# Substitutions in an antibody Fv against a phosphotransferase EIIA subunit

The target is the fructose-like phosphotransferase system subunit EIIA from Lactobacillaceae.

Target sequence (residues cited without a prefix): MTLFDKNHLIMNLDATNQDEVMGDLAQLAYDQGITTDKDQLKKDLLDREKESTTGFGNGVSIPHTKSDVVEEASVFFARGKNDVEWNSLDSKPVNTWVSLMIPTDQSDVHLKLLAQLSRQLMHQDFIDILKNGDEEQVYEAISNIVNV

Starting Fv (heavy chain H:, light chain L:, each numbered sequentially): VH: DVQLQESGPSLVKPSQTLSLTCSVTGDSITSSDWSWIRKFPGNRLEYMGYVDSRGEATYNPSLKSRISITRDTSKNQYYLDLNSVTTEDTATYYCANDYNGYWGQGTLVTVSA VL: DIVLTQSPATLSVTPGNSVSLSCRASQSVWNGIHWYQQKSHESPRLLIKFTSESASGIPSRFSGSGSGTDFTLSINSVETEDFGMYFCQQVFGDFFTFGGGTKLEIK

Folding the sequences together gives this model.
């Protein structure tokens, strides 16, 4: 089962605030058949964000949640036109998102993906691809981590 | 179920190379990152390094000149080589899966003349 | 390198009482803290992943909290099987460093 495919990317997101970003990520999951309840998925993403920031730093965030309305584990990517406040570790806004949406009964998958992505986000060449790469470069970089 | 098992000598002389094998069953070593961790007398744990799903290794800087971690995907095994050991390298050595929290049983290696 | 400082080094408790174990990181580690239990003659057992996520099969009396640099493992109503060593591990950096451990012992 493929966690991340070419339909999971938004290369030019219009959103200007966190609520809009989470709504657009939930909408993408809905459009891809990953959820039938995008409003609840958006709420679950926002609720997870209230526990602690998912803003990793260097303009990147990993919005993630385990949710009863997620049908299968999925990874999504978004890059935005706008800098959005995310209360990141380095106190800088974000414009790049890698989102993990996981069924509540797949905690092991969730934690493996989170660990793999956080380890890769320590590498500047990976960050550069996420922030500046074209769609194919971003697809390959993320797919090589999560689709193994 | 994933299982990890360390094997190798229990006694190594100073200045020699400590070589250990981790045998993995129940999963492919290409599916995760795999580490070596050691526990010194006195309960101090040290993360030594790992080999990733593509076979590239990353090492703790304090060991970088002495350590090598490699793998053999056909045997589903990965290896630790620690060169130029001293008595301060006496420890219980564990192999571990970095993401699911499975550790081997550990193997005590004593470095002694 | 990210240094984790666990306190106290030893904690004596009467079964039935609740305790909290502290882990402080030398820099922010996001929510990347795992907690392990290690009993005599056993391999470490993962209790809590990423600050607050229980590992599979872990009793609900174990819980984790914290963020940034200050993290806590809480054990509600300690049972006799809970005595042993507890380690925190950061999983934020490229290699995962450990705290010095807290020994939980019967009072």
């Amino acid at each position: 089962m493929t966690l991340f495919d070419k339909n999971h990317l938004i290369m030019n997101l219009d959103a200007t605030n966190q609520d809009e970003v989470m709504g657009d990520l939930a909408q993408l999951a809905y459009d891809q058949g990953i959820t039938t309840d995008k409003d609840q998925l958006k709420k679950d993403l926002l609720d997870r964000e209230k526990e602690s920031t998912t803003g990793f730093g260097n303009g990147v965030s990993i919005p993630h949640t385990k949710s009863d309305v997620v049908e299968e584990a999925s990874v999504f990517f978004a890059r935005g036109k706008n800098d959005v406040e995310w209360n990141s570790l380095d106190s800088k806004p974000v414009n790049t998102w890698v989102s993990l949406m996981i069924p509540t009964d797949q905690s092991d998958v969730h934690l493996k993906l989170l660990a793999q992505l956080s380890r890769q986000l320590m590498h500047q060449d990976f960050i550069d691809i996420l922030k500046n790469g074209d769609e194919e470069q971003v697809y390959e970089a993320i797919s090589n981590i999560v689709n193994v | 179920d994933v299982q990890l098992q360390e094997s190798g000598p229990s006694l190594v002389k100073p200045s020699q190379t400590l070589s250990l094998t981790c045998s993995v069953t129940g999963d492919s070593i290409t599916s995760s990152d795999w580490s070596w961790i050691r526990k010194f007398p006195g309960n101090r744990l040290e993360y030594m390094g790992y080999v990733d799903s593509r076979g590239e290794a990353t090492y703790n800087p304090s060991l970088k000149s002495r350590i090598s971690i490699t793998r053999d995907t056909s045997k589903n095994q990965y290896y630790l080589d620690l060169n130029s050991v001293t008595t301060e390298d006496t420890a219980t050595y564990y192999c571990a899966n970095d993401y699911n929290g499975y550790w081997g049983q550990g193997t005590l290696v004593t470095v002694s003349a | 390198d990210i240094v984790l400082t666990q306190s106290p080094a030893t904690l004596s408790v009467t079964p039935g009482n609740s305790v909290s174990l502290s882990c402080r990181a030398s820099q922010s580690v996001w929510n990347g803290i795992h907690w392990y239990q290690q009993k005599s003659h056993e391999s470490p057992r993962l209790l809590i992943k990423f600050t607050s996520e229980s590992a599979s099969g872990i009793p609900s009396r174990f819980s984790g909290s914290g963020s940034g640099t200050d993290f806590t493992l809480s054990i509600n109503s300690v049972e006799t099987e809970d005595f042993g060593m507890y380690f925190c591990q950061q999983v934020f950096g490229d290699f995962f460093t450990f705290g010095g451990g807290t020994k939980l012992e019967i009072k």

Every structure here is predicted, and every verdict on binding is computed from those structures rather than measured.

## Round 1: H:S32D/L:W30Q/L:E53I

The H:S32D/L:W30Q/L:E53I substitutions boost predicted affinity. H:S32 has no steady partner, whereas the aspartate forms a salt bridge with K112. Glutamine at L:30 gives up the tryptophan's hydrogen bond to the T53 backbone and its broad packing around F56, H64 and L114. L:53 trades a salt bridge with K66 for packing against S107 and D108.

The pose also shifts, bringing H:T58 onto H123 and L:D94 onto M122, so the gain could come from the new charge pair, the reseating or both. This variant becomes the parent.

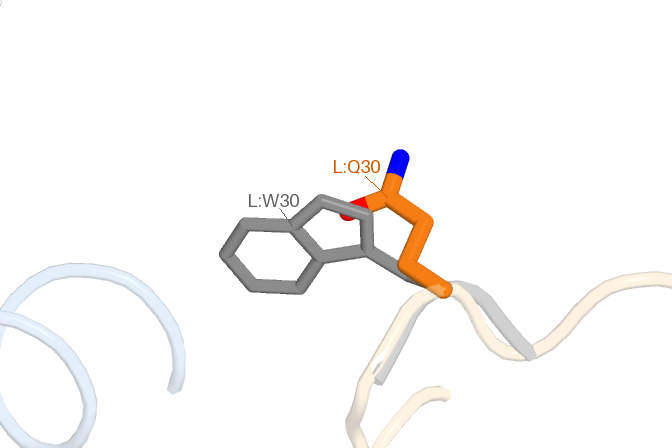
L:W30Q, with the old binder laid onto the new pose, the old side chain gray and the new one orange; target residues, blue elsewhere, are too distant to draw. In every panel, a dashed line is a polar contact in that particular model; the discussion ignores those that don't recur across predictions.

## Round 2: H:Y99V/L:F50D/L:D94A

Should the Fv carry H:Y99V/L:F50D/L:D94A, its affinity is expected to fall sharply. No reliable pose emerges, so we can only reason from the parent, which stays. There, H:Y99 and L:F50 cover the target helix from L111 to Q116, while L:D94 pairs with R119 and hydrogen-bonds to H123. Removing both rings and that carboxylate probably weakens packing and polar contacts together.

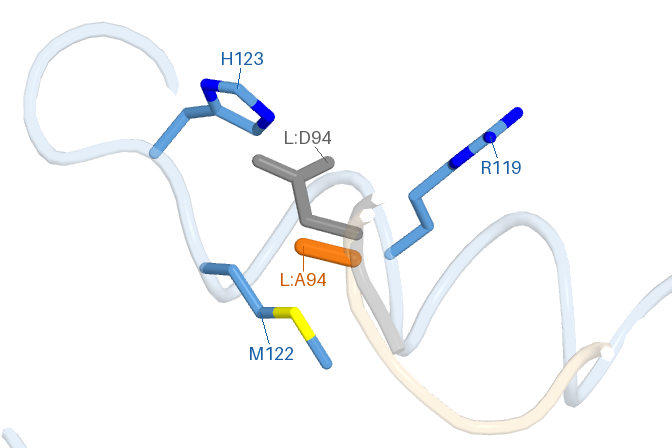
L:D94A laid onto the parent's pose, beside R119, M122 and H123.

## Round 3: H:Y50F/H:Y99P/L:F92I

Next comes H:Y50F/H:Y99P/L:F92I, whose modelled binding is far weaker than the parent's, with no convincing placement. Phenylalanine at H:50 lacks the hydroxyl to hydrogen-bond with H123. Proline at H:99 removes the ring lying against K112, A115 and Q116, and may distort CDR-H3. L:F92 only grazes M122, making it a less obvious suspect.

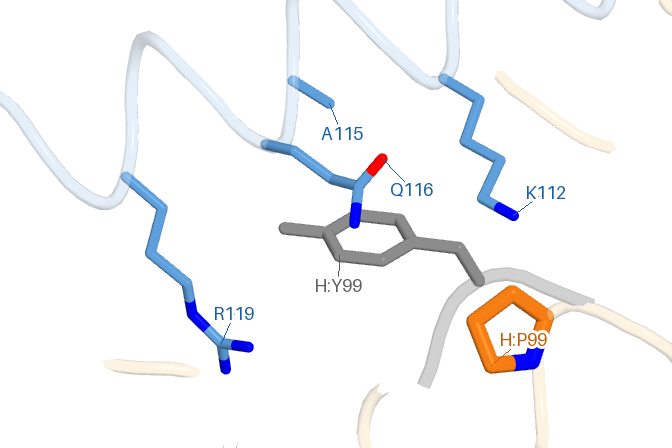
H:Y99P on the parent's pose, with K112, A115, Q116 and R119.

## Round 4: H:T58N/H:D98Q/H:N100Y/L:F92Y

Versus the parent, H:T58N/H:D98Q/H:N100Y/L:F92Y is predicted to be much the weaker binder, and its pose is uncertain. H:D98Q neutralizes a salt-bridge partner of R119, and H:N100Y puts a bulky ring where asparagine hydrogen-bonds to K112. Either could be costly, though neither is separable from the changes to H:T58, which rests on H123, and L:F92, at the edge of M122.

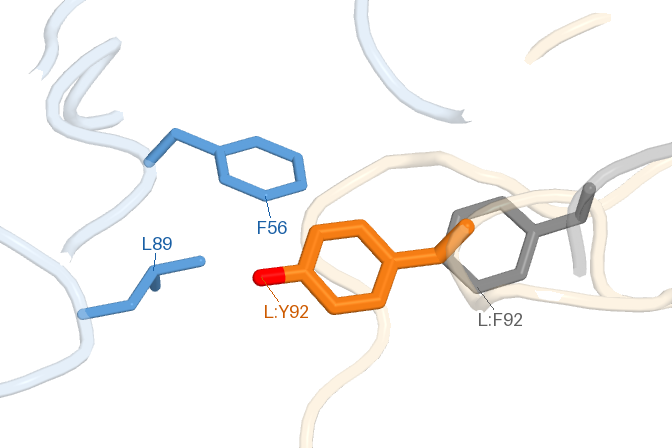
L:F92Y, shown with F56 and L89.

## Round 5: H:Y50N/H:D52Y/H:Y99R/L:F50Y

If H:Y50N/H:D52Y/H:Y99R/L:F50Y goes ahead, the parent is expected to remain the better binder by far. The variant has no dependable pose. It lacks the H:Y50 ring that lies against R119 and the H:D52 carboxylate that hydrogen-bonds to Q120. Arginine at H:99 would bring positive charge near K112 and R119, plausibly a greater disturbance than the hydroxyl added at L:50 beside L111.

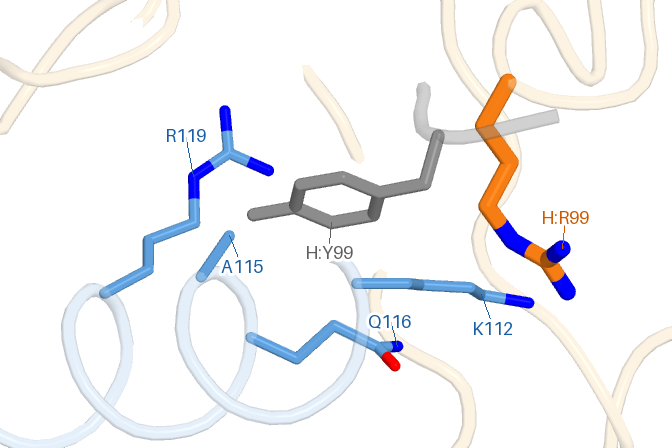
H:Y99R on the parent's pose, with K112, A115, Q116 and R119.

## Round 6: H:S53E/L:G93R/L:F96D

So, H:S53E/L:G93R/L:F96D versus the parent: the variant is computed to bind far more weakly, and cannot be placed with confidence. In the parent, L:F96 lies against R119, L:G93 just reaches R119 and M122, and H:S53 hydrogen-bonds to the N144 backbone. An aspartate near R119 sounds attractive, but it takes away a packing surface, while arginine at L:93 may crowd and repel that same target residue.

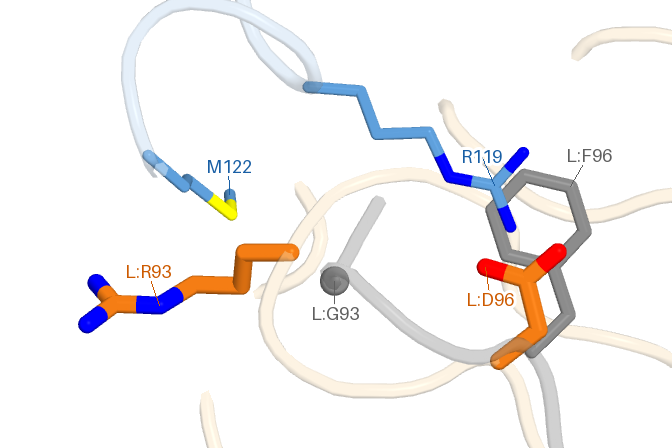
L:G93R and L:F96D on the parent's pose, beside R119 and M122.

## Round 7: H:S31N/H:S53K/L:D94W

The H:S31N/H:S53K/L:D94W substitutions compromise predicted affinity, and the parent stays. H:N31 still contacts V148, and H:K53 exchanges the serine's hold on N144 for hydrogen bonds to the backbone of I145 and N147. The likelier cost is L:W94, which keeps the packing against M122 but loses the aspartate's polar contacts with R119 and H123. A new hydrogen bond from H:T58 to H123 apparently does not compensate.

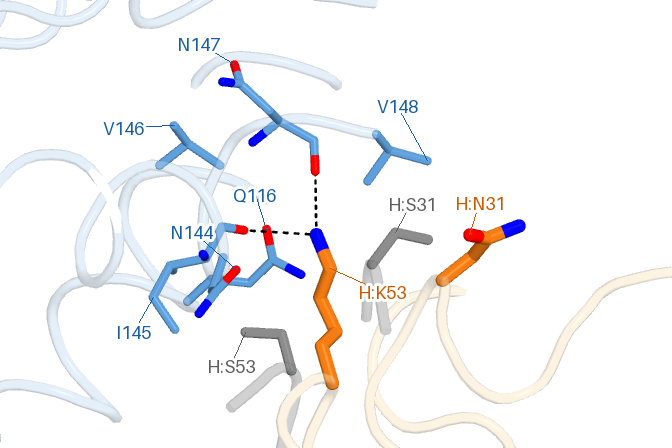
H:S53K and H:S31N, with Q116 and the stretch from N144 to V148.

## Round 8: H:Y50D/L:N31F/L:F96D

Should the Fv carry H:Y50D/L:N31F/L:F96D, its modelled affinity drops steeply, leaving no trustworthy pose. H:Y50 and L:F96 both flank R119 in the parent, and the result suggests that extra negative charge cannot replace their rings. L:N31F also adds bulk where asparagine merely brushes L111, with an effect we cannot isolate.

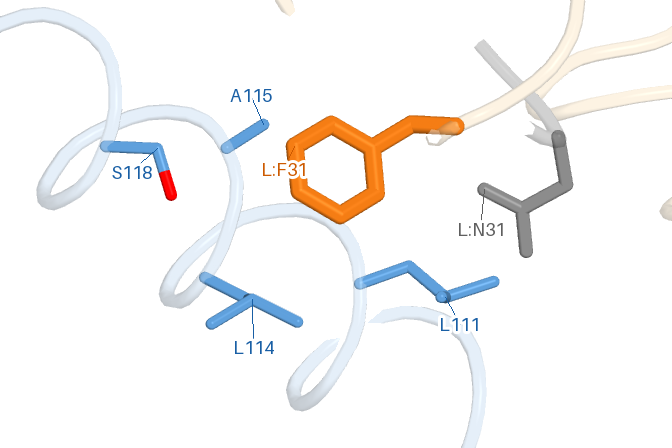
L:N31F on the parent's pose, with L111, L114, A115 and S118.

## Round 9: H:D33N/H:Y50D/H:Y99E

Here the variant is H:D33N/H:Y50D/H:Y99E, and its predicted binding is far weaker than the parent's. With the pose unresolved, the old contacts are our guide. H:D33N removes a charge paired with R119, while the other substitutions turn packing tyrosines into acids. Even beside K112, glutamate at H:99 is probably a poor cover for the nonpolar A115.

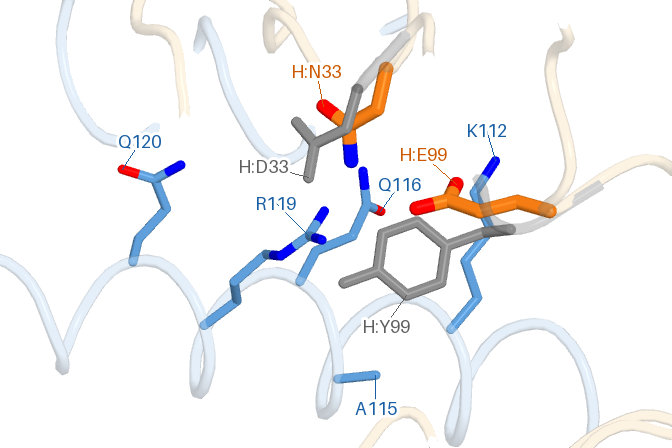
H:Y99E and H:D33N on the parent's pose, with K112, A115, Q116, R119 and Q120.

## Round 10: H:S53Y/H:R54H/H:E56H/L:F95W

Versus the parent, H:S53Y/H:R54H/H:E56H/L:F95W is predicted to be the weaker binder. H:Y53 packs against Q120, N144 and I145 in place of the serine's hydrogen bond, and H:E56H removes an acid lying close to D125. Both look reasonable, but H:R54H loses a salt bridge with D125 and a hydrogen bond to Q120, which may outweigh them.

L:95 remains at the fringe of R119. Elsewhere, H:T58 comes off H123 and L:D94 loses its salt bridge with R119. Nothing is carried forward.

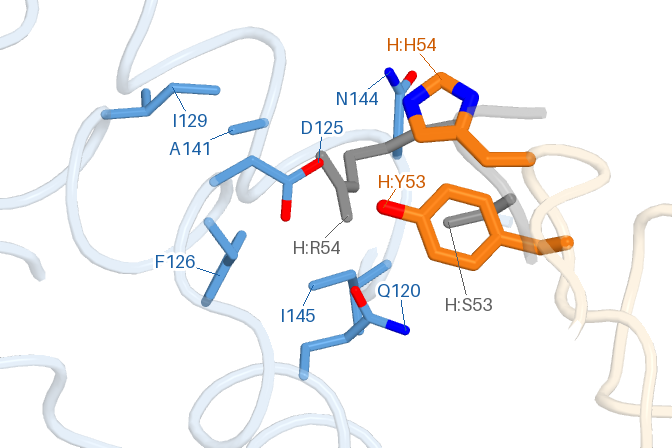
H:S53Y and H:R54H among target residues including Q120, D125, N144 and I145.

## Round 11: H:S31G/H:D98Q/L:F50A

If H:S31G/H:D98Q/L:F50A goes ahead, the parent keeps a wide lead in computed binding. The variant finds no reliable pose. Alanine at L:50 can hardly reproduce the ring's coverage of L111, K112 and A115, H:D98Q again neutralizes a partner of R119, and glycine removes the H:31 side chain beside V148. Any of these losses could contribute.

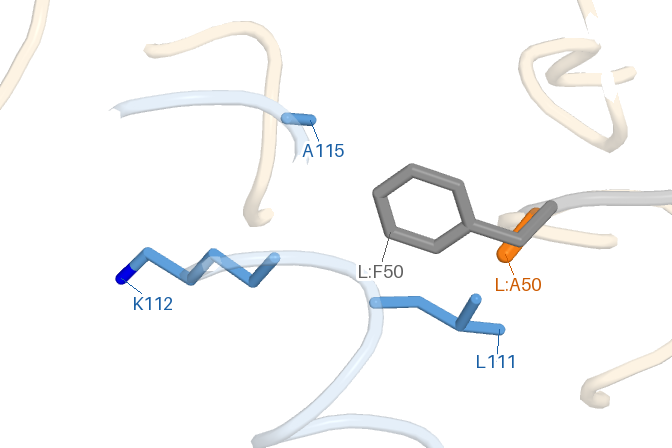
L:F50A on the parent's pose, with L111, K112 and A115.

## Round 12: H:D32W/H:S53E/L:F96D

So, H:D32W/H:S53E/L:F96D against the parent: predicted binding is much weaker, and the placement is doubtful. Tryptophan cannot keep the H:D32 salt bridge with K112, H:S53E alters the contact with N144, and R119 again loses the L:F96 ring. Every variant containing L:F96D has fared this badly, though always alongside other substitutions.

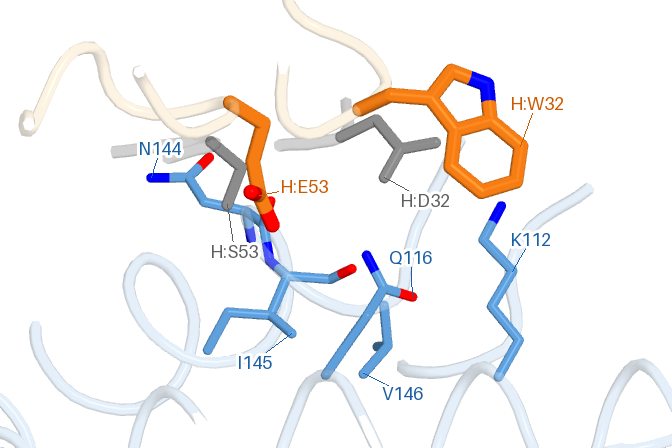
H:D32W and H:S53E on the parent's pose, with K112, Q116, N144, I145 and V146.

## Round 13: H:S53P/H:N100D/L:N31E/L:G32L

The H:S53P/H:N100D/L:N31E/L:G32L substitutions raise predicted affinity. H:N100D turns a hydrogen bond with K112 into a salt bridge, with almost no change in shape. Leucine at L:32 reaches A115 where glycine has no steady contact, and L:E31 now packs against L111. Nearby, L:Q30 gains hydrogen bonds to R48 and S52 and settles against F56.

H:P53 lets go of N144, H:S31 of V148 and L:F50 of A115. Better charge pairing and closer CDR-L1 packing plausibly outweigh these losses, and the N144 contact appears dispensable. This variant becomes the parent.

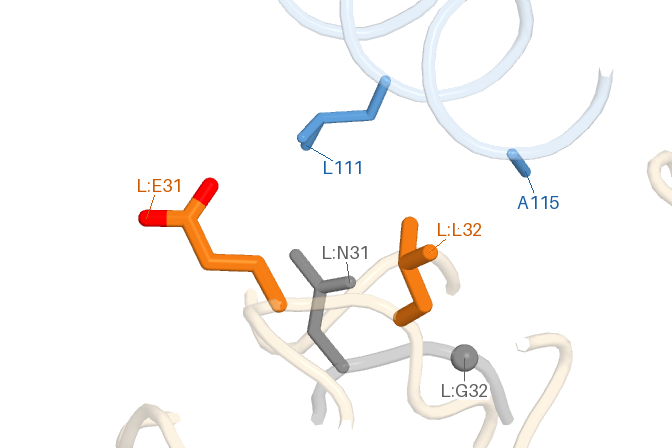
L:G32L and L:N31E, beside L111 and A115.

## Round 14: H:T58S/L:Q30E/L:I33L

Should the Fv carry H:T58S/L:Q30E/L:I33L, its affinity is expected to hold about steady. Serine at H:58 retains little of the contact with H123. L:E30 loses the glutamine's contacts with R48, S52 and F56 and only skims L114, while L:F92 leaves S118. Neither residue at L:33 steadily engages the target. These losses do not explain a tie, unless the contacts contribute little. The parent is retained.

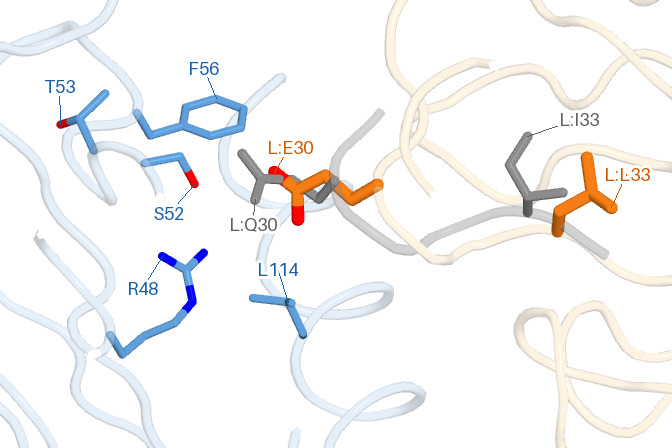
L:Q30E and L:I33L, with R48, S52, T53, F56 and L114.

## Round 15: H:D52N/H:E56K/L:V91L

Now the variant is H:D52N/H:E56K/L:V91L, and its modelled binding is stronger than the parent's. H:E56 has no steady contact, whereas lysine forms a salt bridge with D125. H:52 stays unengaged and L:91 still only grazes A115, so the charge reversal is the likeliest contributor, though it is not tested alone.

The gain comes despite H:D98 and L:D94 losing their salt bridges with R119, and L:Q30 its hydrogen bond to S52. That cautions against blaming earlier setbacks on those bridges alone. These substitutions are kept.

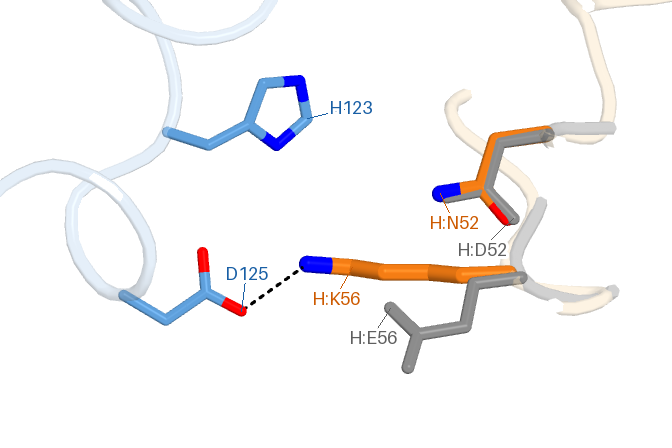
H:E56K and H:D52N, with H123 and D125.

## The resulting Fv

The round 15 variant is the best overall, with a confidently modelled interface and far better predicted binding than the start. It carries H:S32D/H:D52N/H:S53P/H:E56K/H:N100D and L:W30Q/L:N31E/L:G32L/L:E53I/L:V91L.

Final sequence: VH: DVQLQESGPSLVKPSQTLSLTCSVTGDSITSDDWSWIRKFPGNRLEYMGYVNPRGKATYNPSLKSRISITRDTSKNQYYLDLNSVTTEDTATYYCANDYDGYWGQGTLVTVSA VL: DIVLTQSPATLSVTPGNSVSLSCRASQSVQELIHWYQQKSHESPRLLIKFTSISASGIPSRFSGSGSGTDFTLSINSVETEDFGMYFCQQLFGDFFTFGGGTKLEIK

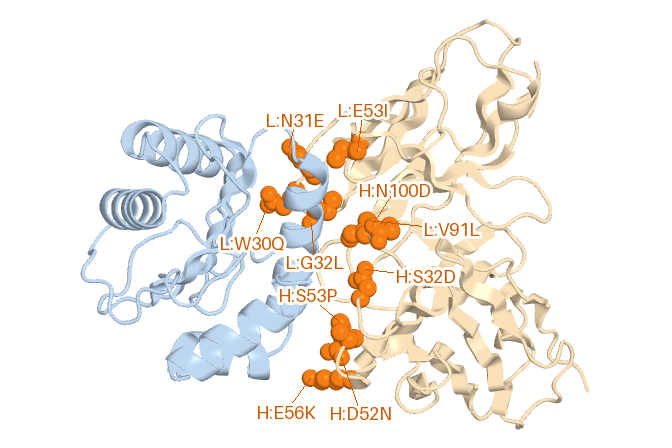
The whole final complex, with the target pale blue, the binder pale orange and side chains that differ from the start as orange spheres.

## What the predictions favor

The predictions favor a binder that covers the target's helical surface from S107 to M122 and matches the charges along and beside it. That means aspartates at H:32 and H:100 for K112, aspartate at H:33 for R119, and lysines at L:49 and H:56 for D108 and D125, respectively. R119 also takes hydrogen bonds from H:Y47 and the CDR-L3 backbone, where L:D94 additionally engages H123.

Between the charges, they favor packing: aromatic rings at H:50 and L:96 around R119, and at H:99 and L:50 along the helix, with leucine at L:32 over L111, L114 and A115. L:F92 adds coverage of F56, S118 and M122. The contacts of L:30 and H:53 seem more negotiable.

They disfavor swapping the central rings for small or charged residues, even acids beside a basic target residue, and removing the acids around K112 and R119. Because every round combines substitutions, these preferences are inferences from the overall pattern.